Target, a SnoaL-like domain-containing protein from a bacterium: MSTPYDIVKEHYAASARQDFAGMFANVSDTVEWTEMAGFPCAGTWIGPQAVIDNVFKVLGSTWDNYRFDLEQLVDGGDVVVGIGTYSGSYRATGKPMQARVAHVWRIASGKVVKFEQFTDTLLVANVMR
Starting design, a 63-residue minibinder: GFTLKEAKEAFEEAVKRFAGTPDWYLLLQLALLVKQMSRTDDPEEIKKINKKIKETLKEIYSQ

In silico complex, binder last:
């Protein structure tokens, strides 16, 4: 049986290998997915469809080579923290961005039920001008 | 419309051809639709999912 830590570890591994089916395999249909205030995708998005529409589509259509590189995964039981770095270039300006980030994942009954992103929104916003 | 097997095959082919492109979120969209299709036997829901799969594939292949 997969632990919360293993669920989050597999999410990041699936993302890195472009396993699109695996990326959301264990995400609840009613997940509360929060992108930090001041980030371009800011808001709380409910369910995988809203996350695709308001986070991944926005990032994929406005940034070149946008990626998250996982550096540390912290096992907090039902709460798992992924620490790493975003990078990419904003398409409209051509400016490169690199910002440290924390992702806070909450797991219940083997599913991701909550996700929160925390990052340096000033570094991100500065390259969008 | 697609059977589940055909939807999975269409998804796998799209990933093979378009992984790493700027519109990769469309592949994630397709993965979600295939998952939704696998979880229902309701003919009306399957019809709606099929319509969305066709639309998503059209967008992927028109890049």
């Amino acid at each position: 049986m997969s632990t919360p830590y293993d669920i989050v570890k597999e999410h990041y591994a699936a993302s890195a290998r472009q396993d699109f089916a695996g990326m959301f395999a264990n995400v609840s249909d009613t997940v509360e997915w929060t992108e930090m205030a001041g980030f371009p995708c800011a808001g709380t998005w409910i369910g995988p469809q809203a996350v695709i529409d308001n986070v991944f589509k926005v990032l994929g259509s406005t940034w070149d080579n946008y990626r998250f590189d996982l550096e540390q995964l912290v096992d907090g039981g039902d709460v798992v923290v992924g620490i790493g770095t975003y990078s990419g270039s904003y398409r409209a300006t051509g400016k490169p961005m690199q910002a440290r980030v924390a992702h806070v994942w909450r797991i219940a009954s083997g599913k991701v039920v909550k996700f929160e992103q925390f990052t340096d929104t000033l570094l991100v916003a500065n390259v969008m001008r | 419309g697609f059977t589940l097997k055909e939807a999975k095959e269409a998804f796998e082919e799209a990933v093979k051809r378009f992984a790493g492109t700027p519109d990769w979120y469309l592949l994630l969209q397709l993965a979600l639709l295939v998952k939704q299709m696998s979880r229902t036997d309701d003919p009306e829901e399957i019809k709606k999912i099929n319509k969305k799969i066709k639309e998503t594939l059209k967008e992927i292949y028109s890049q």

The binder sits against a patch built from two parts of the target. One is the stretch from Q18 to D29, which includes F20, A21, M23 and A25. The other is helical and runs from P48 to G60, with Q49, I52, D53, F56, K57 and L59 along it. R91 lies at the edge. Much of the patch is greasy, with F20 and F56 as its large aromatics, while Q18, Q49, D29 and K57 offer polar or charged partners.

Most of the starting design's contacts come from its helix 2. W24, Y25, L27, L28, A31 and L32 pack there, Q29 hydrogen-bonds to target Q49, K35 hydrogen-bonds to the target backbone at F24 and A25, and R39 forms a salt bridge with target D29. Helix 1 adds F11 and V15, both against target F20. All the structures and binding outcomes described here are computed; none has been measured in a lab. Each round changes the running best, which at first is the starting design.

The first round pairs P22M, in the loop between the helices, with L27K on helix 2. The double mutant is predicted to bind far worse, and the running best stays as it is. P22 makes only slight contact with target G60 and R91, and M22 does little more. Residue 27 still touches target F20, but as a charged lysine instead of a greasy leucine, which probably suits an aromatic neighbor less well. The round cannot separate the two mutations.

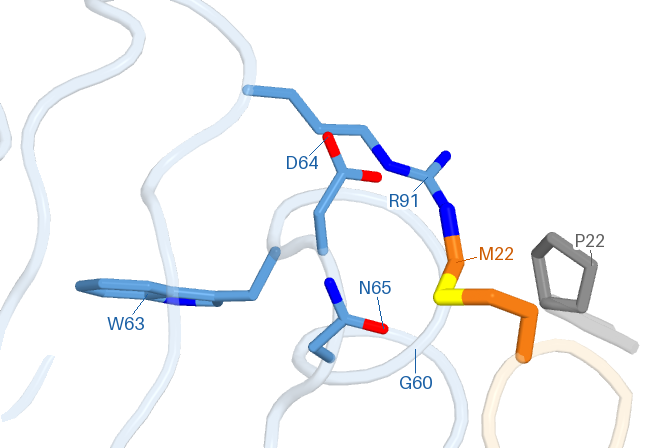
P22M beside target G60, W63, D64, N65 and R91, with the old side chain in gray, the new one in orange and the target in blue. Only one of the repeated predictions is pictured each time, with dashes for its possible hydrogen bonds; only those that persist from model to model count as bonds in the text.

Y25D, on helix 2, is tried alone. It is predicted to bind far worse and is not kept. In the running best, Y25 packs against target F56, K57 and G60. The model finds no reliable placement for the D25 variant, so its new contacts are unknown. A likely reason is that a small, charged side chain cannot replace the aromatic surface that tyrosine lays against F56.

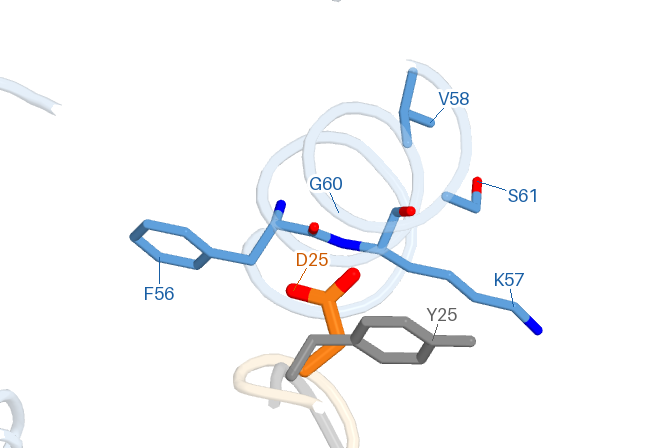
Y25D laid onto the earlier design's pose, near target F56, K57, V58, G60 and S61.

The next round changes three helix 2 leucines together: L27Y, L28P and L32F. The triple mutant is predicted to bind far worse, so nothing carries forward. The leucines cover neighboring parts of the patch: L27 touches target F20, L28 reaches F20, M23, F24, I52 and F56, and L32 packs on P48, Q49 and I52. The variant has no dependable pose. Proline tends to break a helix, so L28P is a plausible culprit, though the round doesn't isolate it.

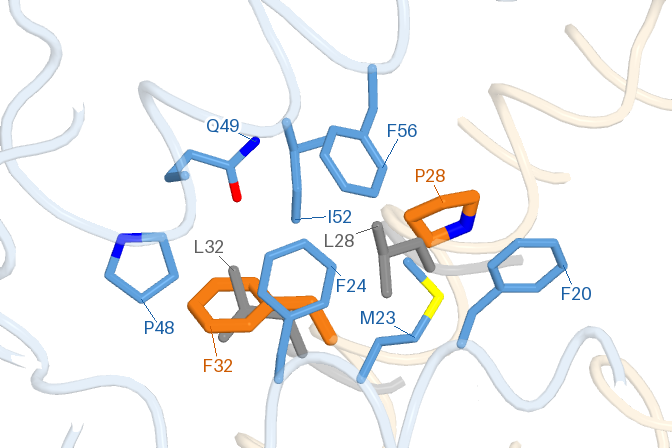
L28P and L32F among target F20, M23, F24, P48, Q49, I52 and F56.

Y25Q and K35F, both on helix 2, come as a pair. They are predicted to bind far worse, and the running best is unchanged. Y25 supplies aromatic packing on target F56, K57 and G60, while K35 hydrogen-bonds to the target backbone at F24 and A25. The model can't place the variant with confidence. The pair swaps an aromatic for a polar chain at one position and a polar chain for an aromatic at the other, which probably mismatches both spots, but the shares can't be told apart.

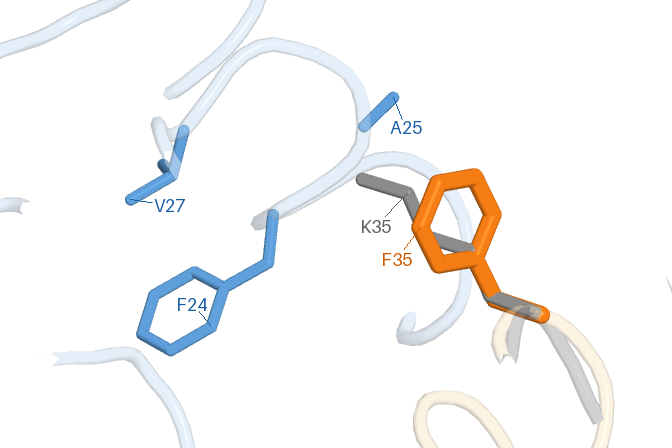
K35F laid onto the earlier design's pose, near target F24, A25 and V27.

K35W tests position 35 by itself. This single mutation is predicted to bind far worse and is dropped. The lysine's hydrogen bonds to the target backbone at F24 and A25 are its main contribution, and it also has target K111 nearby as a like charge. No trustworthy pose emerges for W35. Tryptophan is bulky and cannot supply lysine's positive charge, so the spot probably favors a long, charged chain over a broad aromatic one.

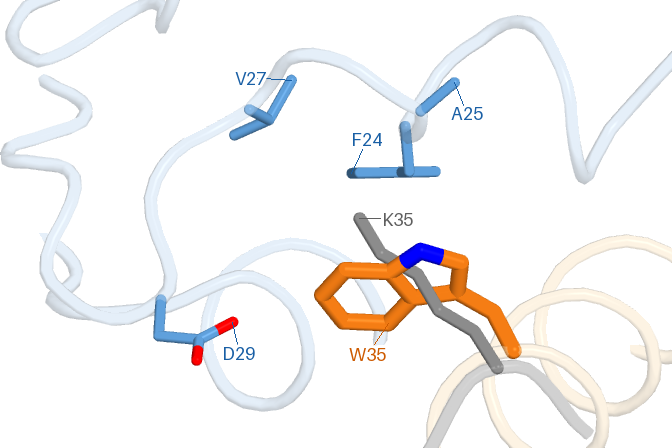
K35W near target F24, A25, V27 and D29.

A31L enlarges a small helix 2 residue. It is predicted to bind far worse, leaving the running best in place. A31 packs on target F20 and A21, and the model offers no confident arrangement once leucine takes its place. The extra bulk is the likely problem: alanine's small size seems to let the helix sit close to the target here.

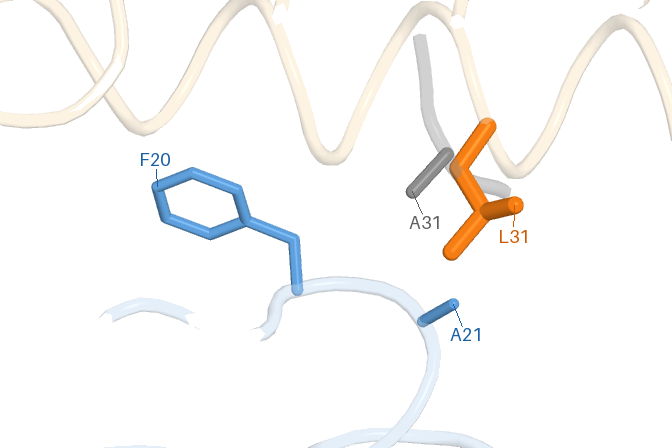
A31L beside target F20 and A21.

Y25W returns to position 25 with a larger aromatic. It is predicted to bind better and becomes the running best. W25 packs on the same target residues as Y25 did, namely F56, K57 and G60, so the list of contacts alone doesn't explain the gain. Tryptophan's larger aromatic surface may simply cover this part of the target more fully.

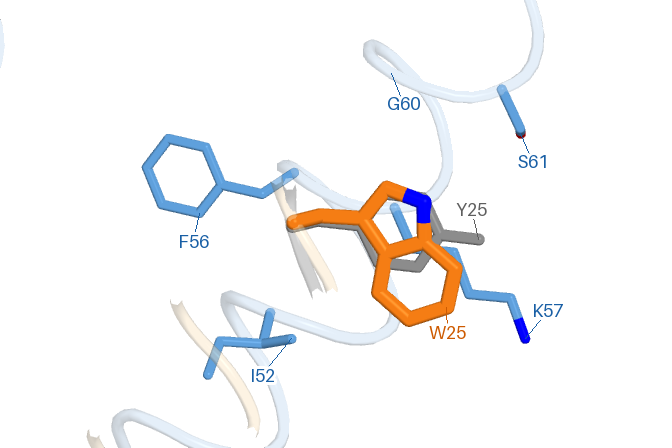
Y25W near target I52, F56, K57, G60 and S61.

G20N, in the loop, is combined with M37Y, on helix 2. The pair is predicted to bind better, and both mutations carry forward. G20 makes only a glancing contact with target Q18, whereas N20 hydrogen-bonds to it. The backbone of binder A19 also gains a hydrogen bond to Q18. Residue 37 has no steady target contact before or after. The new polar pairing at Q18 is the likelier source of the gain, but M37Y has not been tested apart from it.

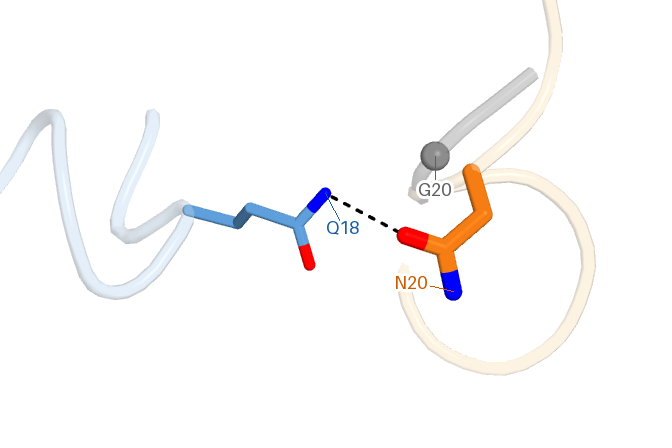
G20N beside target Q18.

Now D23V, in the loop, joins V34I and R39E, both on helix 2. The trio is predicted to bind better and becomes the running best. Positions 23 and 34 touch nothing steadily on the target. R39 gives up its salt bridge with target D29, and E39 leaves a like charge near it. K35, however, drops its hydrogen bond to the backbone of target F24, moves out of K111's reach and now forms a salt bridge with D29. A19 also packs on target F20, and W24 on target G60. The change of partner for D29 may help, but no single mutation can be credited.

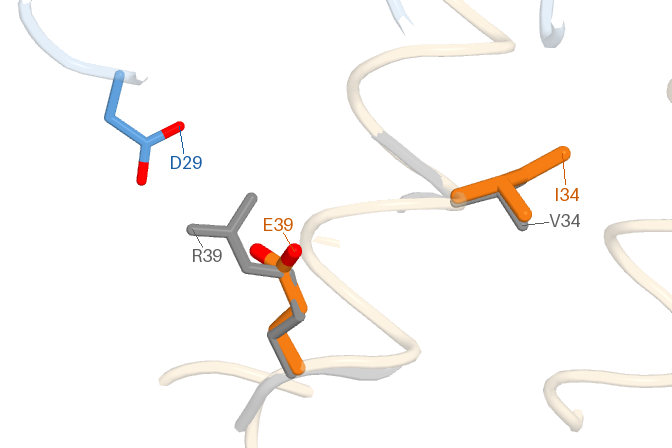
V34I and R39E, with target D29 drawn.

The following round puts W25F, L27F and K35E on helix 2 together. It is predicted to bind far worse, and the running best stands. At stake are W25's packing on target F56, K57 and G60, L27's contact with target F20, and K35's salt bridge with target D29. The variant's pose is unreliable. Placing glutamate where lysine faces an aspartate replaces attraction with likely repulsion, though the two phenylalanines may contribute as well.

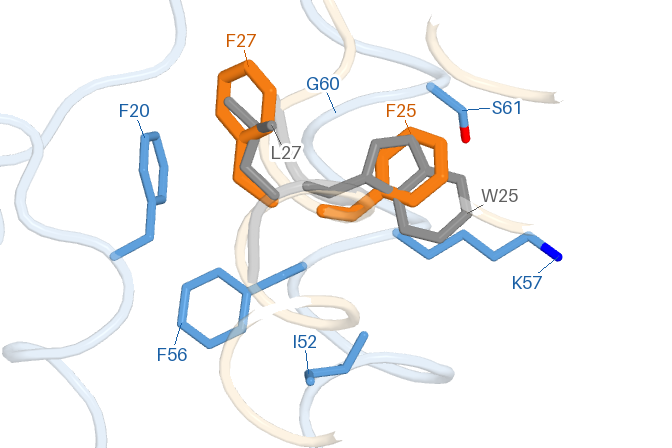
W25F and L27F laid onto the earlier design's pose, near target F20, I52, F56, K57, G60 and S61.

V15Y is a single mutation on helix 1. It is predicted to bind worse and is not kept. V15 packs on target F20. Y15 keeps that contact, also packs on target Q18, and hydrogen-bonds to the target backbone at R17 and Q18. Meanwhile A19 trades its packing on F20 for a backbone hydrogen bond to Q18. The added contacts don't explain the drop; the larger side chain may disturb the packing around F20.

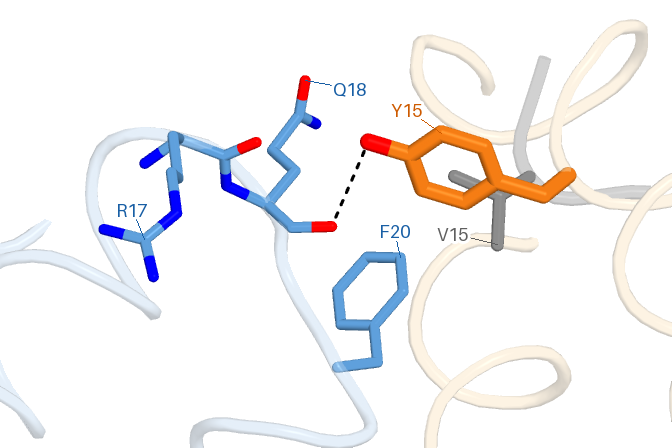
V15Y near target R17, Q18 and F20.

A19Q, in the loop, comes with L28A, on helix 2. The pair is predicted to bind worse, so the running best remains. Q19 loses A19's packing on target F20 and makes a backbone hydrogen bond to Q18. A28 still packs on target F20 and F56 and now touches F24, but it no longer reaches M23 or I52. W24, A31 and L32 pick up some packing elsewhere, while V15 loses F20 and A31 loses A21. The smaller greasy side chain at 28 probably costs something, but A19Q could share the blame.

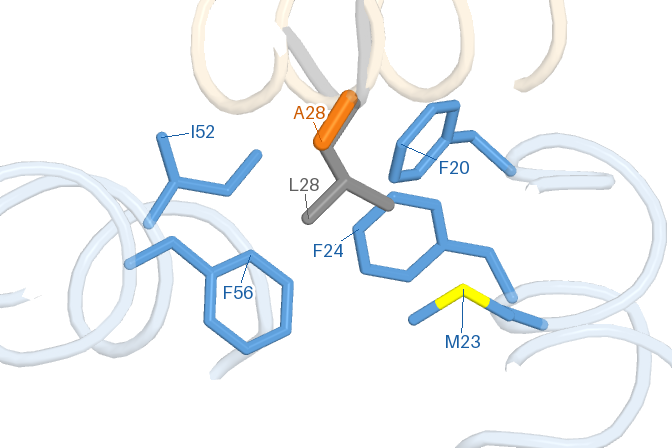
L28A among target F20, M23, F24, I52 and F56.

Another triple combines P22N, in the loop, with Q29G and A31S on helix 2. It is predicted to bind far worse and is set aside. N22 gains a hydrogen bond to target R91, and S31 keeps A31's packing on target F20 and A21. G29, by contrast, loses Q29's hydrogen bond to target Q49 and most of its contact with I52. That missing side chain is the clearest loss, and glycine also tends to loosen a helix, but the three mutations are not separated.

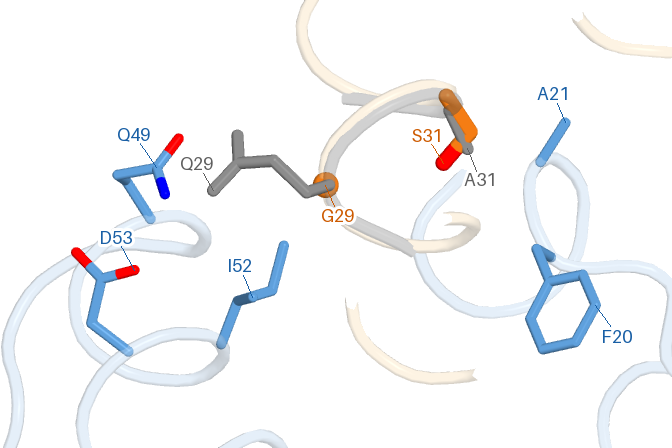
Q29G and A31S near target F20, A21, Q49, I52 and D53.

W25Y and L27P, on helix 2, are tried with Q63N, at the binder's end. This set is predicted to bind far worse, and the running best is kept. Y25 still packs on target F56 and K57 but loses G60, as does W24. P27 still touches target F20, and residue 63 has no steady contact in either form. A proline within helix 2 probably strains the helix that carries most of the interface, though W25Y may add to the loss.

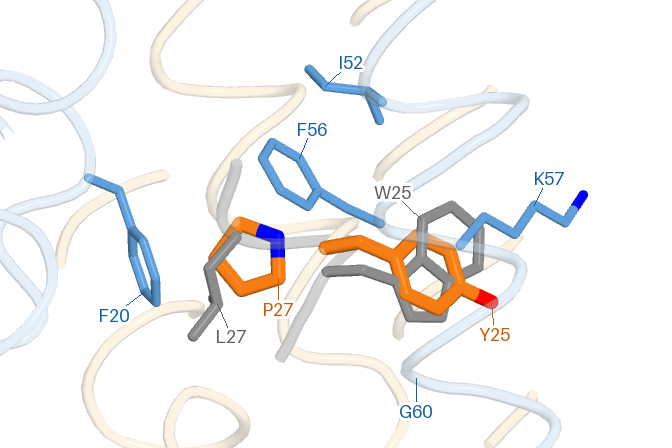
W25Y and L27P near target F20, I52, F56, K57 and G60.

W25Y appears again, this time with Q29Y on the same helix. The pair is predicted to bind far worse and goes no further. In the running best, W25 covers target F56, K57 and G60, while Q29 hydrogen-bonds to Q49 and packs on I52. The variant can't be placed reliably. Tyrosine is much bulkier than glutamine, so position 29 may be overfilled, but the effect of each mutation stays open.

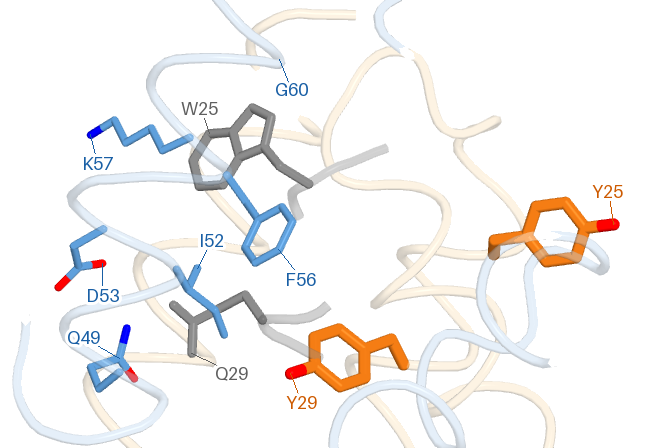
W25Y and Q29Y laid onto the earlier design's pose, near target Q49, I52, D53, F56, K57 and G60.

F11S, on helix 1, joins Q29F and L32F on helix 2. The triple mutant is predicted to bind far worse, and nothing is carried forward. S11 loses F11's packing on target F20 and A21, and A19 also lets go of F20. F29 packs on target Q49 and I52 but gives up the hydrogen bond to Q49, while F32 keeps L32's contacts with P48, Q49 and I52. Losing a large aromatic at position 11 is a likely cause, without being proven the only one.

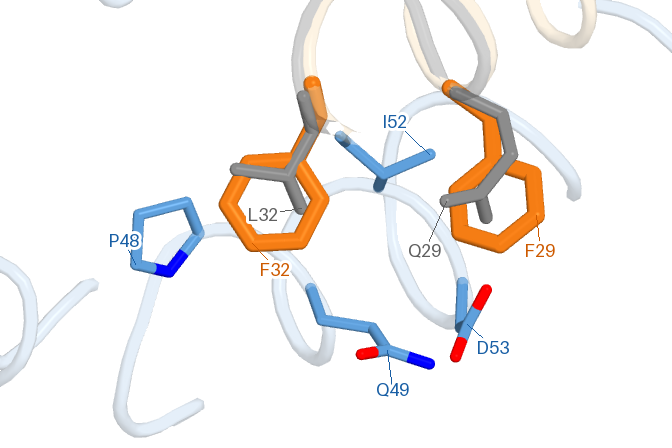
Q29F and L32F near target P48, Q49, I52 and D53.

N20Y tests the loop position alone. It is predicted to bind worse and is dropped. N20 hydrogen-bonds to target Q18, whereas Y20 only packs on it. Swapping a small polar side chain for a bulky aromatic probably gives up a better match to this polar residue.

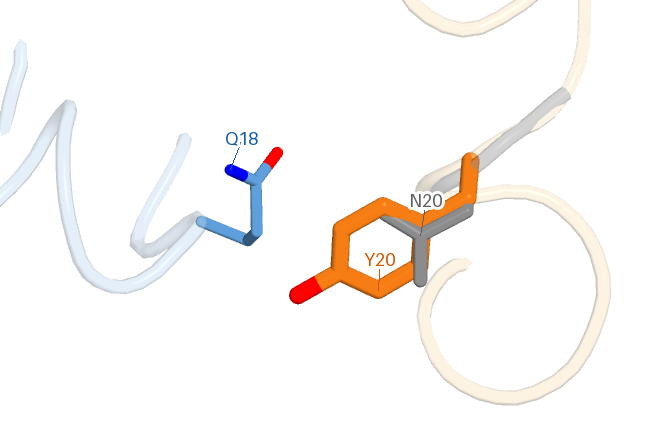
N20Y beside target Q18.

N20D, in the loop, is combined with W25D and L32S on helix 2. The set is predicted to bind far worse, and the running best holds. It puts at risk N20's hydrogen bond to target Q18, W25's packing on F56, K57 and G60, and L32's packing on P48, Q49 and I52. No reliable pose is available. Replacing two greasy side chains with a charged and a polar one probably strips away needed packing, but the individual shares are unknown.

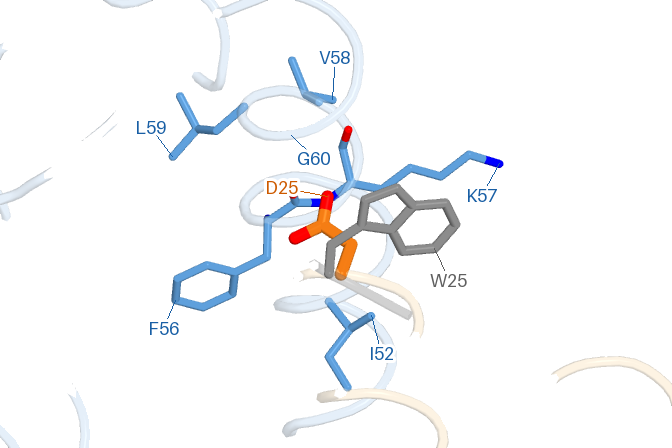
W25D laid onto the earlier design's pose, near target I52, F56, K57, V58, L59 and G60.

The overall best is therefore the running best that carries Y25W, G20N, M37Y, D23V, V34I and R39E. It is predicted to bind far better than the starting design, with a confidently modelled interface.

Final design: GFTLKEAKEAFEEAVKRFANTPVWWLLLQLALLIKQYSETDDPEEIKKINKKIKETLKEIYSQ

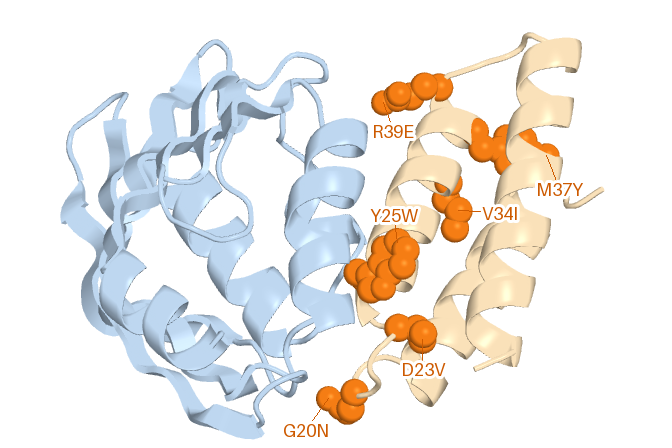
The whole final complex, with the target in pale blue, the binder in pale orange and the side chains that differ from the start as orange spheres.

What this target wants, as far as the predictions go, is a greasy helix 2 with a few well-placed polar groups. Position 25 carries much of the interface and favors tryptophan over tyrosine against target F56, K57 and G60; aspartate fares far worse there. Leucines at 27, 28 and 32 are the best choices seen for the surface running from target F20 and F56 to P48, although their replacements were always tested in company. Position 31 needs to stay small, since leucine alone is strongly disfavored and serine was tried only within a losing set. On helix 1, F11 and V15 pack on target F20; tyrosine at 15 is disfavored, while the case for keeping F11 rests on a combined round.

The polar positions are just as particular. Lysine at 35 suits the area around target D29, and tryptophan there is strongly disfavored. Glutamine at 29 pairs with target Q49, and every set that replaced it did far worse, without isolating it. Asparagine at 20 suits target Q18 better than tyrosine does. Glutamate at 39 is tolerated near D29 in the best design, but its own effect is unknown. The predictions favor avoiding extra bulk at 31, broad aromatics at 35 and an acid at 25. Prolines within helix 2 also look risky, though they were never tested alone.